How an Antibody Fv Meets a DUF1364 Domain-Containing Protein

The target is a DUF1364 domain-containing protein from Ralstonia mannitolilytica, possibly one domain of it: MTYRDRKLLSVIHELPCMNCGIHGMTQAAHRNEGKGMGIKTSDALVAALCVDCHRELDSGKNWLREERRDFWNRMYVKTMQQLIERGLIEVAK
The starting binder is an antibody Fv, a heavy and a light variable domain: VH: EVQLVESGGGLVQPGRSLKLSCLASGSTSNIFYMKWIRQAPGKGLEWVASIDEDGDDKYYADTVKGRFTISRDNARNTLYLQMTSLRSEDTALYYCAADLFGGGGKAEEFWGPGTVVTVSS VL: EIVLTQSPTTMAASPGEKVTLNCLASSSVNLITWYQQKSGASPKLWIYGTSKLASGVPNRFSGSGSGTSYSLAISSMEAEDVATYYCLHHSFSNNLTFGAGTKLELK

Backbone model:
């Protein structure tokens, strides 16, 4: 069972882009781990990226696989840091 | 809200250095990215440099790479621009701008009044 | 890198007229930001995410576009709308490019 959380994704869409800092068209960029499977990963594994940054990550032609993964990981770390530090998610009591 | 005040501008000769400061006050905990934008007299806006919230990532316009260094001190709520090897084309009003980490997906951005840099023989 | 071409360079409009300012990108983008700058003042964020109005921006303003062609429109010109308007693109590599601006005047 893959974790799905519409409320979390709604929060992600309201964040600034973790790459460029702009608001307005932020998407939930899921981790692309499904090697040959086509299965969408957990909603817990999303980075906040605007449409232009997300498009470049997914469709940019000059990326090595490792560069693509490393960039997504960096954006994910920033996303989780902001979610927690801004009080947008919190530890259950 | 957030107020930004730049300082450190002045008249200098080509090849010299200046360090600009931008002090943020008010509700500064929400500041995210910060930027320097300049405007030559009678001209349009030109981006100079940007820095992320933690100061880990810094970005520069091609026209200033290798000569200018952006930095921030979050404990002092201050953004800096160290300018070296100044040229006449660096003459401009330098604005500090701050993006806020806006709640509810609304973008907010604050700009200072700018500090004048004049590079002339 | 992306070049933004704004047209016209200068425009005059009478009160009540519809105004359209154009921003042409040298290659396809998805997001354009607009700034308003009044004479003697710092720029203000005006439209972000191509079509979202910044706080305090009157509803007579709108933003639209896709691909290479973007615009800022004013449904009914008012005297307070006199300003220079800049479009901006923020690239993936965090290079920010401004257009040269359109100066909007009252006719």
């Amino acid at each position: 069972m893959t974790y799905r959380d519409r409320k979390l994704l709604s929060v992600i869409h309201e964040l600034p882009c973790m790459n460029c800092g702009i608001h307005g068209m932020t998407q939930a960029a899921h981790r692309n781990e499904g090697k040959g499977m086509g299965i969408k990963t957990s909603d817990a594994l999303v980075a906040a990226l605007c449409v232009d940054c997300h498009r470049e990550l997914d469709s940019g032609k000059n990326w090595l696989r490792e560069e693509r993964r490393d960039f997504w990981n960096r954006m994910y770390v920033k996303t989780m840091q902001q979610l927690i530090e801004r009080g947008l998610i919190e530890v259950a009591k | 809200e957030v107020q930004l005040v730049e300082s450190g501008g002045g008249l200098v000769q080509p090849g010299r250095s200046l360090k600009l400061s931008c002090l943020a006050s008010g509700s500064t905990s929400n500041i995210f990215y910060m930027k320097w934008i300049r405007q030559a007299p009678g001209k349009g806006l030109e981006w100079v440099a940007s820095i992320d919230e933690d100061g880990d990532d810094k970005y520069y316009a091609d026209t200033v790479k290798g000569r200018f260094t952006i930095s921030r001190d979050n404990a002092r709520n201050t953004l800096y621009l160290q300018m070296t090897s100044l040229r006449s084309e660096d003459t401009a009003l330098y604005y500090c701008a701050a993006d806020l980490f806006g709640g509810g997906g609304k973008a907010e951005e604050f700009w200072g009044p700018g500090t004048v840099v004049t590079v002339s023989s | 890198e992306i070049v933004l071409t704004q047209s016209p360079t200068t425009m005059a409009a009478s009160p009540g007229e519809k105004v359209t300012l154009n921003c042409l990108a040298s290659s396809s983008v998805n997001l354009i930001t607009w700034y308003q700058q009044k004479s003697g003042a710092s720029p203000k964020l005006w439209i972000y995410g191509t079509s979202k109005l910044a706080s305090g921006v009157p509803n007579r303003f709108s933003g639209s576009g896709s691909g290479t062609s973007y615009s800022l429109a004013i449904s009914s010109m008012e005297a307070e709308d006199v300003a220079t308007y800049y479009c901006l693109h923020h690239s993936f590599s965090n290079n920010l490019t401004f257009g040269a601006g359109t100066k909007l005047e009252l006719k």

Which surface does the antibody meet? On the target, a loop running from L15 to M25 lies beside helical residues that include D52, E56, R74, K78 and R86. The heavy chain covers P16, H23 and the basic residues, with heavy D52 and D57 forming salt bridges there. The light chain covers D52 and a largely hydrophobic patch around C53, W63 and F71, which light F92 fills. Residues are numbered sequentially along each chain as shown.

How are the changes judged? Both the structures and the shifts in binding come from a prediction model; nothing here is measured in a laboratory. Each mutant is compared with the incumbent, the best design so far.

1. What do heavy G105F + light L31I do to the starting design? Heavy G105, in CDR-H3, pairs backbone to backbone with target E14. Light L31, in CDR-L1, lies against M25, C50 and V51, and its backbone hydrogen-bonds to D52. The mutant is predicted to be tolerated, with no clear gain, so the incumbent stays. F105 now rests on E14 and L88, while I31 adds I22 but loses the bond to D52. Contacts gained and lost may roughly cancel.

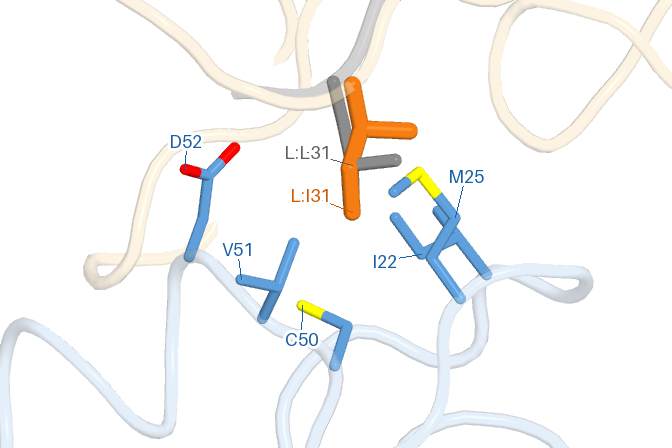
Light L31I with target I22, M25, C50, V51 and D52; the old side chain is gray, the new one orange and the target blue. These views use one predicted model apiece and draw its polar contacts as dashes; the text follows the consensus of the predictions, so the two can differ.

2. Can the light chain take L31V + Y48E? L31 has the contacts just described, and Y48, a framework residue, covers H23 and G24. This mutant ranks level with the incumbent, which is kept. V31 touches only D52, but E48 contacts I22 and H23 and its side chain hydrogen-bonds to the backbone of H23. That polar contact may offset the smaller valine's lost reach.

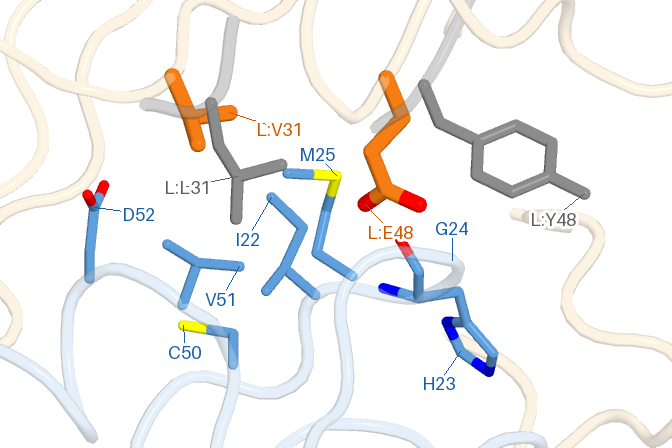
Light L31V and Y48E, with target I22, H23, G24, M25, C50, V51 and D52.

3. What follows from heavy A107I + light G49D? Heavy A107, in CDR-H3, sits against H23; light G49, in CDR-L2, only grazes H23 and M25. The predicted effect is strongly negative, and neither swap is carried forward. The model finds no reliable placement for the mutant, so no new contacts can be read. Both swaps add bulk near H23, which may crowd it, but their effects cannot be separated.

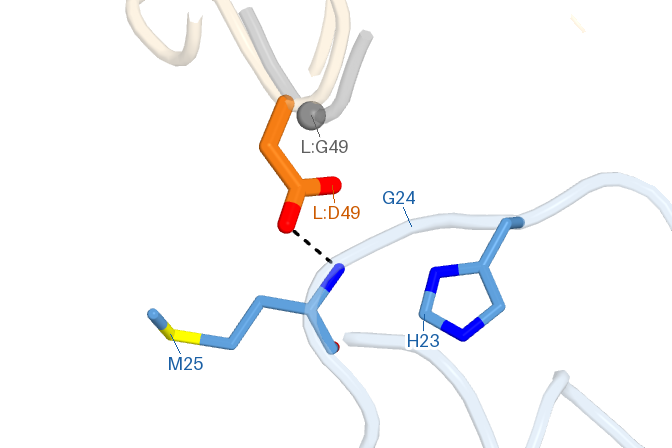
Light G49D beside target H23, G24 and M25.

4. How does the starting design respond to heavy N30Y + light L31Y + light F92Q? Heavy N30 makes slight contact with R86, and light L31 lies on M25, C50 and V51. Light F92, in CDR-L3, sits among C53, E56, W63 and F71, with a backbone hydrogen bond to N19. The mutant is expected to be a much weaker binder, and the incumbent stands. Its interface is too uncertain to interpret. Polar glutamine probably suits the patch around W63 and F71 less well than phenylalanine, though three swaps share the result.

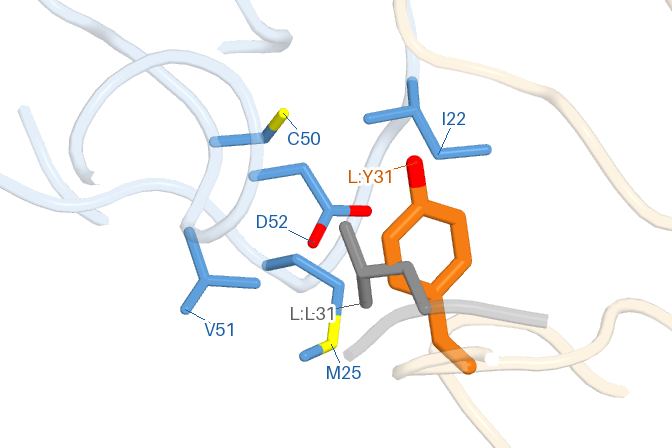
Light L31Y and target I22, M25, C50, V51 and D52.

5. Does the light chain gain from V29I + G49Y + F92L? V29 lightly touches D52, G49 grazes H23 and M25, and F92 occupies the patch around W63. The mutant ranks worse, so all three are dropped. Y49 gains broad contact with I22, H23, G24 and M25, and L92 keeps every listed contact of F92. However, light L31 loses M25 and light Y48 loses G24, so the bulky Y49 may displace its neighbours.

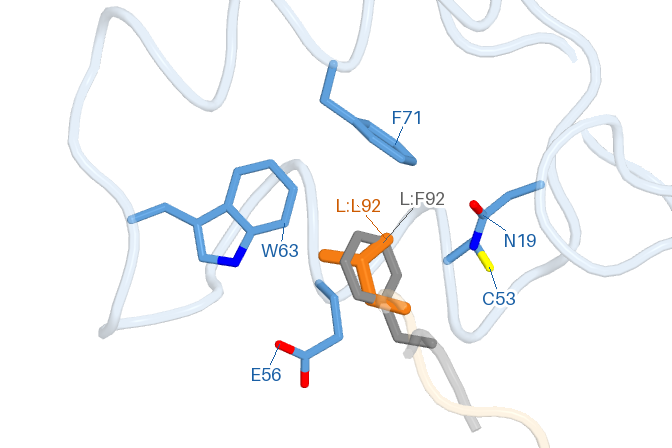
Light F92L among target N19, C53, E56, W63 and F71.

6. What do light S28W + K52Q change? S28, in CDR-L1, has no lasting contact with the target, while K52, in CDR-L2, rests on G24. The predicted effect is neutral, and the incumbent remains. W28 still finds nothing to hold, and Q52 loses G24. The lysine's contact therefore seems to matter little.

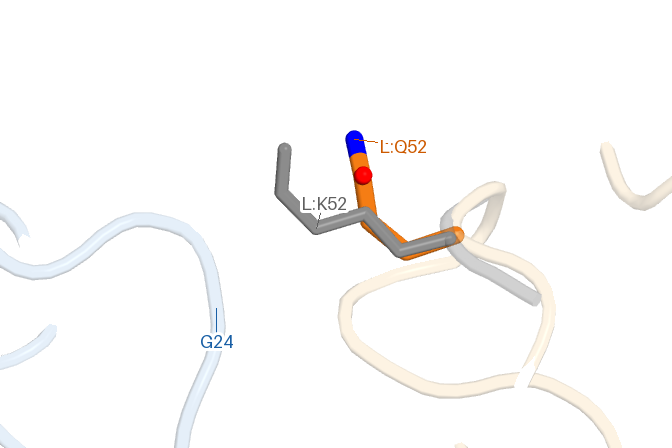
Light K52Q near target G24.

7. Are shorter side chains acceptable in heavy E53D + F101L? E53, in CDR-H2, hydrogen-bonds to Q82 and forms a salt bridge with R86. F101, in CDR-H3, lies across L15, P16, Q82 and R86. The pair is predicted to be severely damaging, and neither is kept. With no dependable pose, the new contacts are unknown. Aspartate keeps the charge but is shorter, so lost reach is one possible cause; the leucine is another.

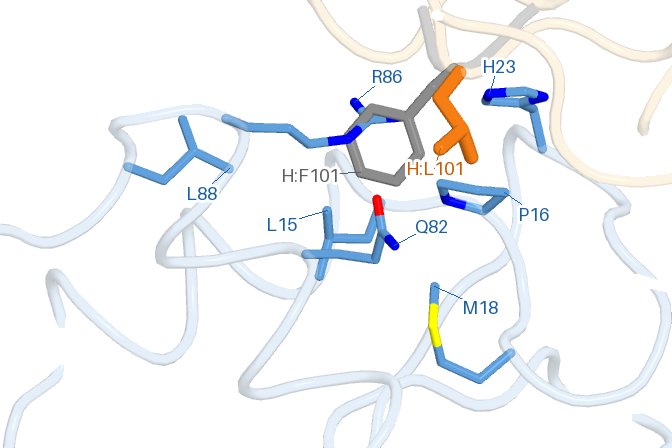
Heavy F101L with target L15, P16, M18, H23, Q82, R86 and L88.

8. What happens with heavy F32A + light S28D + light L31I? Heavy F32, in CDR-H1, covers P16, M18 and G21; light S28 is free of the target, and light L31 meets M25, C50 and V51. The mutant ranks far worse, leaving the incumbent unchanged. The model cannot place it with confidence. Replacing phenylalanine with alanine removes much hydrophobic surface, a plausible cause, although the other swaps could contribute.

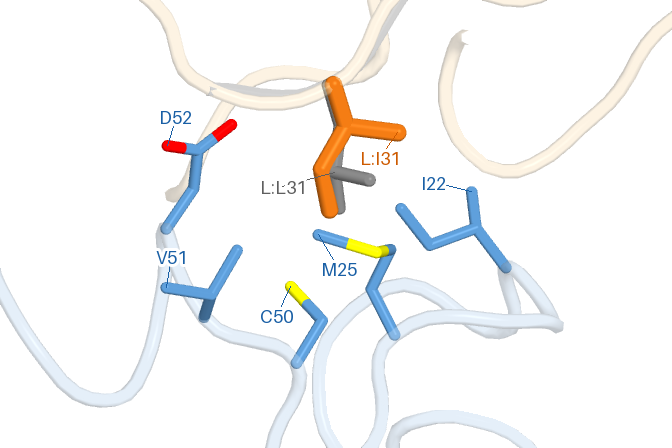
Light L31I with target I22, M25, C50, V51 and D52.

9. Can heavy Y33W + heavy F101L + light N30G work together? Y33, in CDR-H1, touches C20 and G21 while its side chain hydrogen-bonds to the backbone of M18 and N19. F101 spans L15 to R86, and light N30 contacts V51 and D52, with hydrogen bonds to D52. The mutant is predicted to match the incumbent, not beat it, so nothing is adopted. W33 covers N19, C20 and G21; L101 loses only L15; G30 retains its backbone bond to D52. The tryptophan's larger surface may compensate for contacts lost elsewhere.

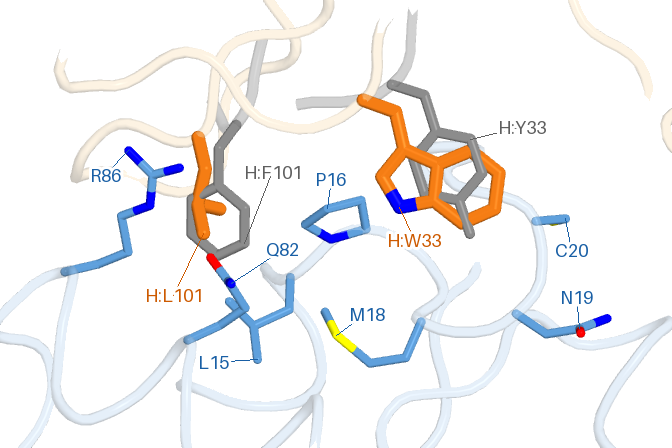
Heavy Y33W and F101L with target L15, P16, M18, N19, C20, Q82 and R86.

10. What if heavy Y33W is paired with light V29I instead? Y33 has the contacts given above, and V29 only brushes D52. The predicted effect is positive: this mutant becomes the incumbent, and both swaps are carried forward. W33 again spreads over N19, C20 and G21, giving up the tyrosine's hydrogen bonds, while I29 touches D52 as lightly as before. The broader aromatic surface is the likelier source of the gain, but the pair was not separated.

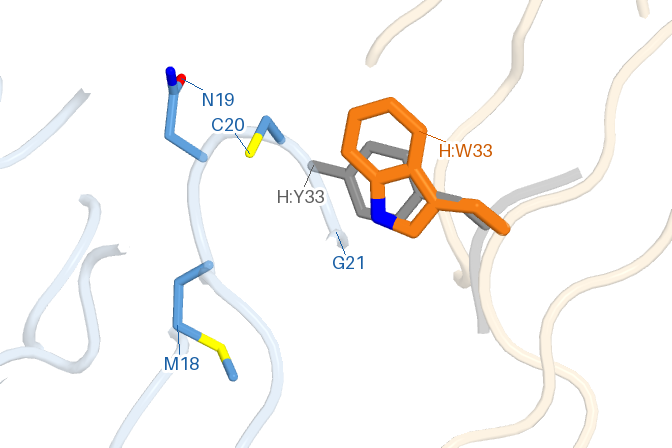
Heavy Y33W over target M18, N19, C20 and G21.

11. Does the new incumbent accept heavy F32Q + heavy D99Q + light N30K? Heavy F32 now covers P16 and G21, heavy D99 skims G21, and light N30 hydrogen-bonds to D52 and R55. The mutant is expected to be a weaker binder, so the incumbent holds. Q32 and Q99 gain hydrogen bonds to the backbone of C17 and G21, and K30 reaches V51, D52 and R55. K30 also brings its positive charge close to that of R55, a likely cost, and heavy W33 loses N19 and G21.

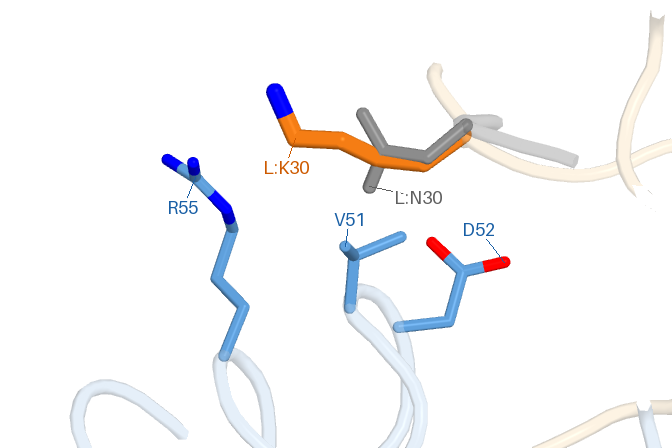
Light N30K near target V51, D52 and R55.

12. What do heavy E53P + light N30G + light L31I do? In this incumbent, heavy E53 hydrogen-bonds to Q82, light N30 bonds to D52 and R55, and light L31 touches M25, C50 and V51. The mutant ranks better and takes over as incumbent with all three swaps. P53 makes no lasting contact, and G30 keeps only a backbone bond to D52. I31 covers I22, M25, C50 and V51, and its backbone bonds to D52. The added hydrophobic contact may help, but no single swap can be credited.

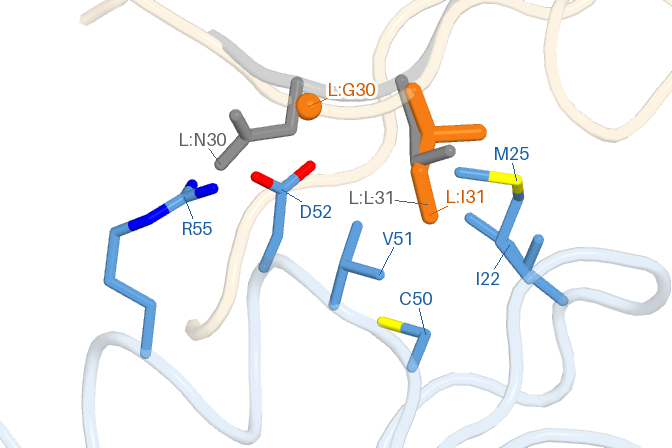
Light N30G and L31I with target I22, M25, C50, V51, D52 and R55.

13. How does that design take heavy I31K + L100G + A107P? I31 lightly touches R86, the backbone of L100 hydrogen-bonds to H23, and A107 sits against H23. This combination is predicted to be highly damaging and is rejected. K31 forms a salt bridge with E85 and P107 still meets H23, but G100 loses its hydrogen bond. Heavy N30 also loses R86, and heavy F101 loses Q82. One new charge pair apparently does not repay these losses.

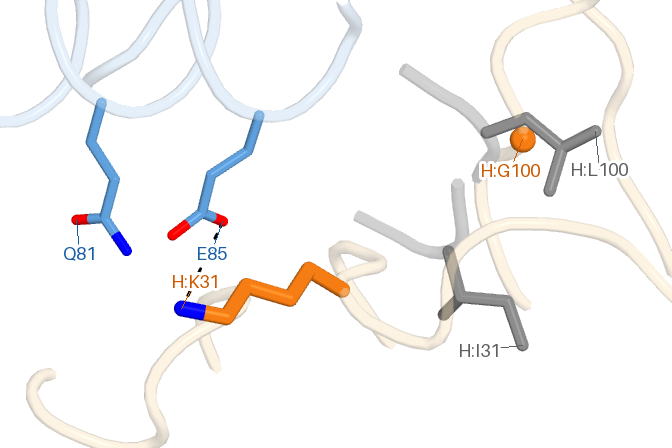
Heavy I31K and L100G near target Q81 and E85, with the old binder laid onto the new pose.

14. Is there room for heavy D54Q + heavy A107V + light G49N? D54 makes slight contact with Q81, A107 lies on H23, and G49 grazes H23 and M25. The mutant ranks far worse, and the incumbent is retained. Q54 adds only light touches, V107 stays on H23, and N49 settles on G24. Heavy G102 loses its backbone bond to H23; added bulk at 107 or 49 may disturb this area.

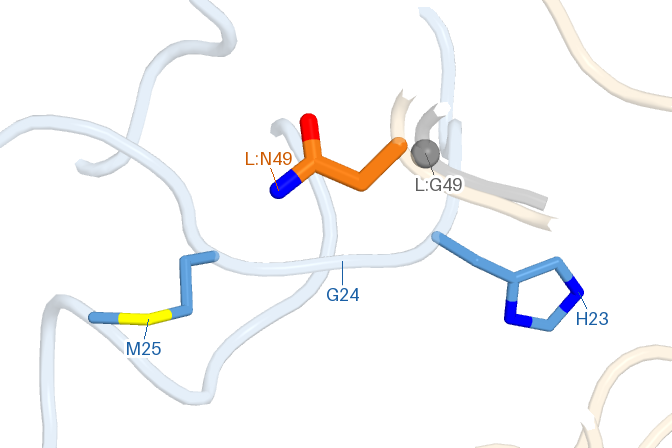
Light G49N beside target H23, G24 and M25.

15. What becomes of heavy W33L + heavy G105I + light N94D? W33 covers C20 and G21, and G105 pairs with the backbone of E14. Light N94, in CDR-L3, touches C20, and its side chain hydrogen-bonds to the backbone of N19. The predicted effect is strongly negative, so none is kept. L33 retains only G21, I105 barely meets E14, and D94 has no lasting contact. Leucine's smaller, non-aromatic surface may be part of the cause.

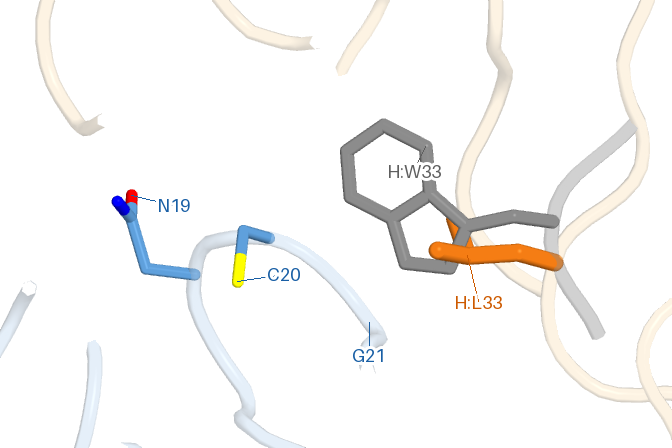
Heavy W33L with target N19, C20 and G21.

16. Do heavy I31K + A107P fare differently without L100G? I31 and A107 have the same roles as before, near R86 and on H23. This mutant still ranks worse, though the drop is smaller than with L100G included; the incumbent stays. K31 makes only slight contact with Q81 and E85, and P107 remains on H23. The comparison suggests that L100G adds to the damage, perhaps through lost side-chain bulk.

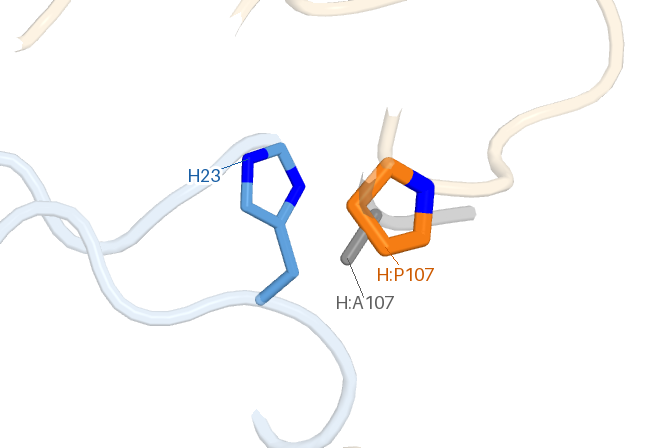
Heavy A107P against target H23.

17. Can heavy I31K + G105F succeed instead? I31 grazes R86, while G105 holds its backbone pairing with E14. The mutant is expected to be a far weaker binder, and both swaps are discarded. K31 forms a salt bridge with E85 and F105 covers E14 and L88, yet heavy F32 loses P16 and heavy N30 loses R86. The large phenylalanine may shift the loop, but the contacts do not settle which swap is responsible.

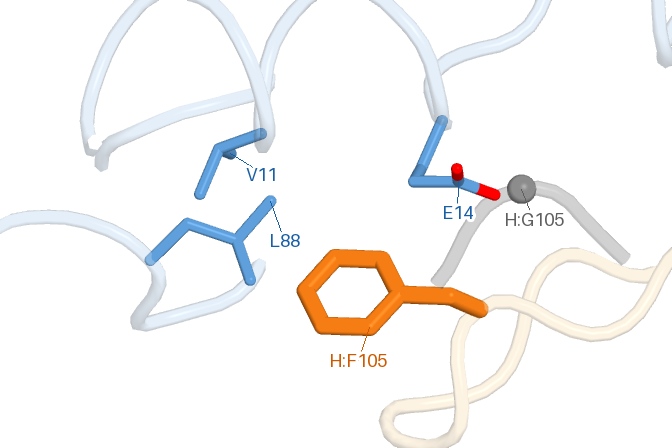
Heavy G105F near target V11, E14 and L88, with the old binder laid onto the new pose.

18. What do light Y48S + F92K do? Y48 covers H23 and G24; F92 meets C53, E56, W63 and F71. The pair is predicted to be severely damaging, so the incumbent is unchanged. S48 only brushes H23, and K92 keeps its backbone bond to N19 but loses F71. A charged lysine probably fits poorly beside W63 and F71, despite the nearby acidic E56.

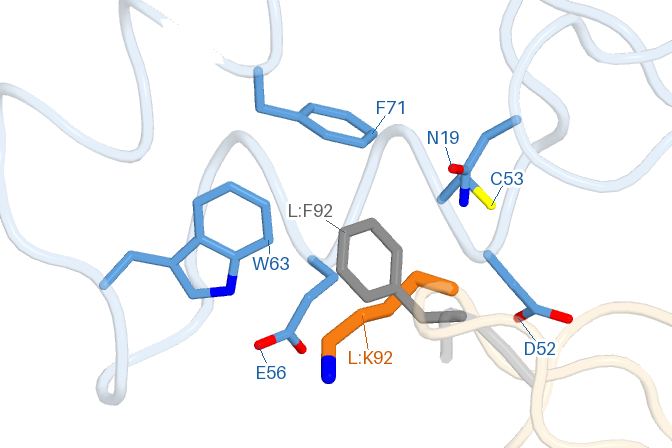
Light F92K with target N19, D52, C53, E56, W63 and F71.

Which design finishes best? It is the starting antibody with heavy Y33W + E53P and light V29I + N30G + L31I, predicted to be a far stronger binder than the start: VH: EVQLVESGGGLVQPGRSLKLSCLASGSTSNIFWMKWIRQAPGKGLEWVASIDPDGDDKYYADTVKGRFTISRDNARNTLYLQMTSLRSEDTALYYCAADLFGGGGKAEEFWGPGTVVTVSS VL: EIVLTQSPTTMAASPGEKVTLNCLASSSIGIITWYQQKSGASPKLWIYGTSKLASGVPNRFSGSGSGTSYSLAISSMEAEDVATYYCLHHSFSNNLTFGAGTKLELK

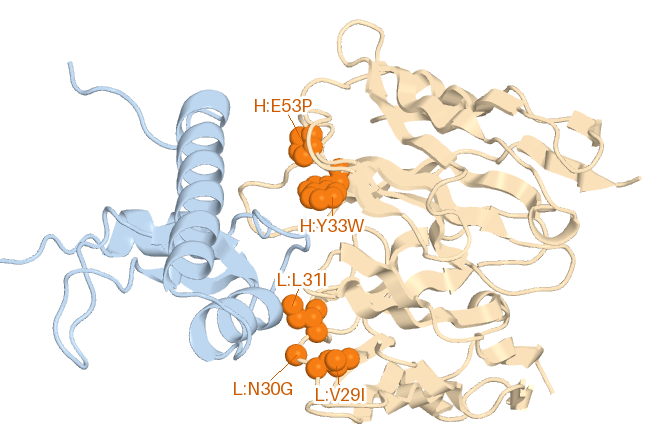
The whole final complex, with the target pale blue, the binder pale orange and the side chains that differ from the start as orange spheres.

What does this target want from a binder? The predictions favor a broad aromatic at heavy 33, over C20 and G21: tryptophan appears in both improved designs, and the mutant with leucine there falls far behind. They also favor phenylalanine at light 92, in the patch formed by C53, E56, W63 and F71. Glutamine, leucine and lysine there all appear in weaker mutants, always alongside other swaps.

Where should the side chain stay small? Heavy 107, against H23, is best left as alanine, since every mutant with isoleucine, valine or proline there ranks worse. Light 49 is similar: aspartate, tyrosine and asparagine all accompany losses. Glycine at heavy 105 looks safest, although phenylalanine was tolerated once.

Which positions allow more freedom? Light 31 suits a medium-sized hydrophobic such as isoleucine near I22, M25, C50 and V51, but its benefit depends on the company it keeps. Light 30 can be glycine, keeping a backbone bond to D52, whereas lysine risks repulsion from R55. Heavy 53 need not be acidic, since proline sits in the best design. Heavy 101 favors a large hydrophobic across P16, Q82 and R86; leucine gave one neutral and one poor result.

What else deserves care? Heavy F32 is worth keeping near P16, as both mutants that replace it rank worse. Heavy D52 and D57 answer the positive charge of K78 in the final model, but neither was varied, so their importance remains untested. A new salt bridge to E85 from heavy 31 is no reliable gain: every mutant carrying that lysine falls short, though never on its own.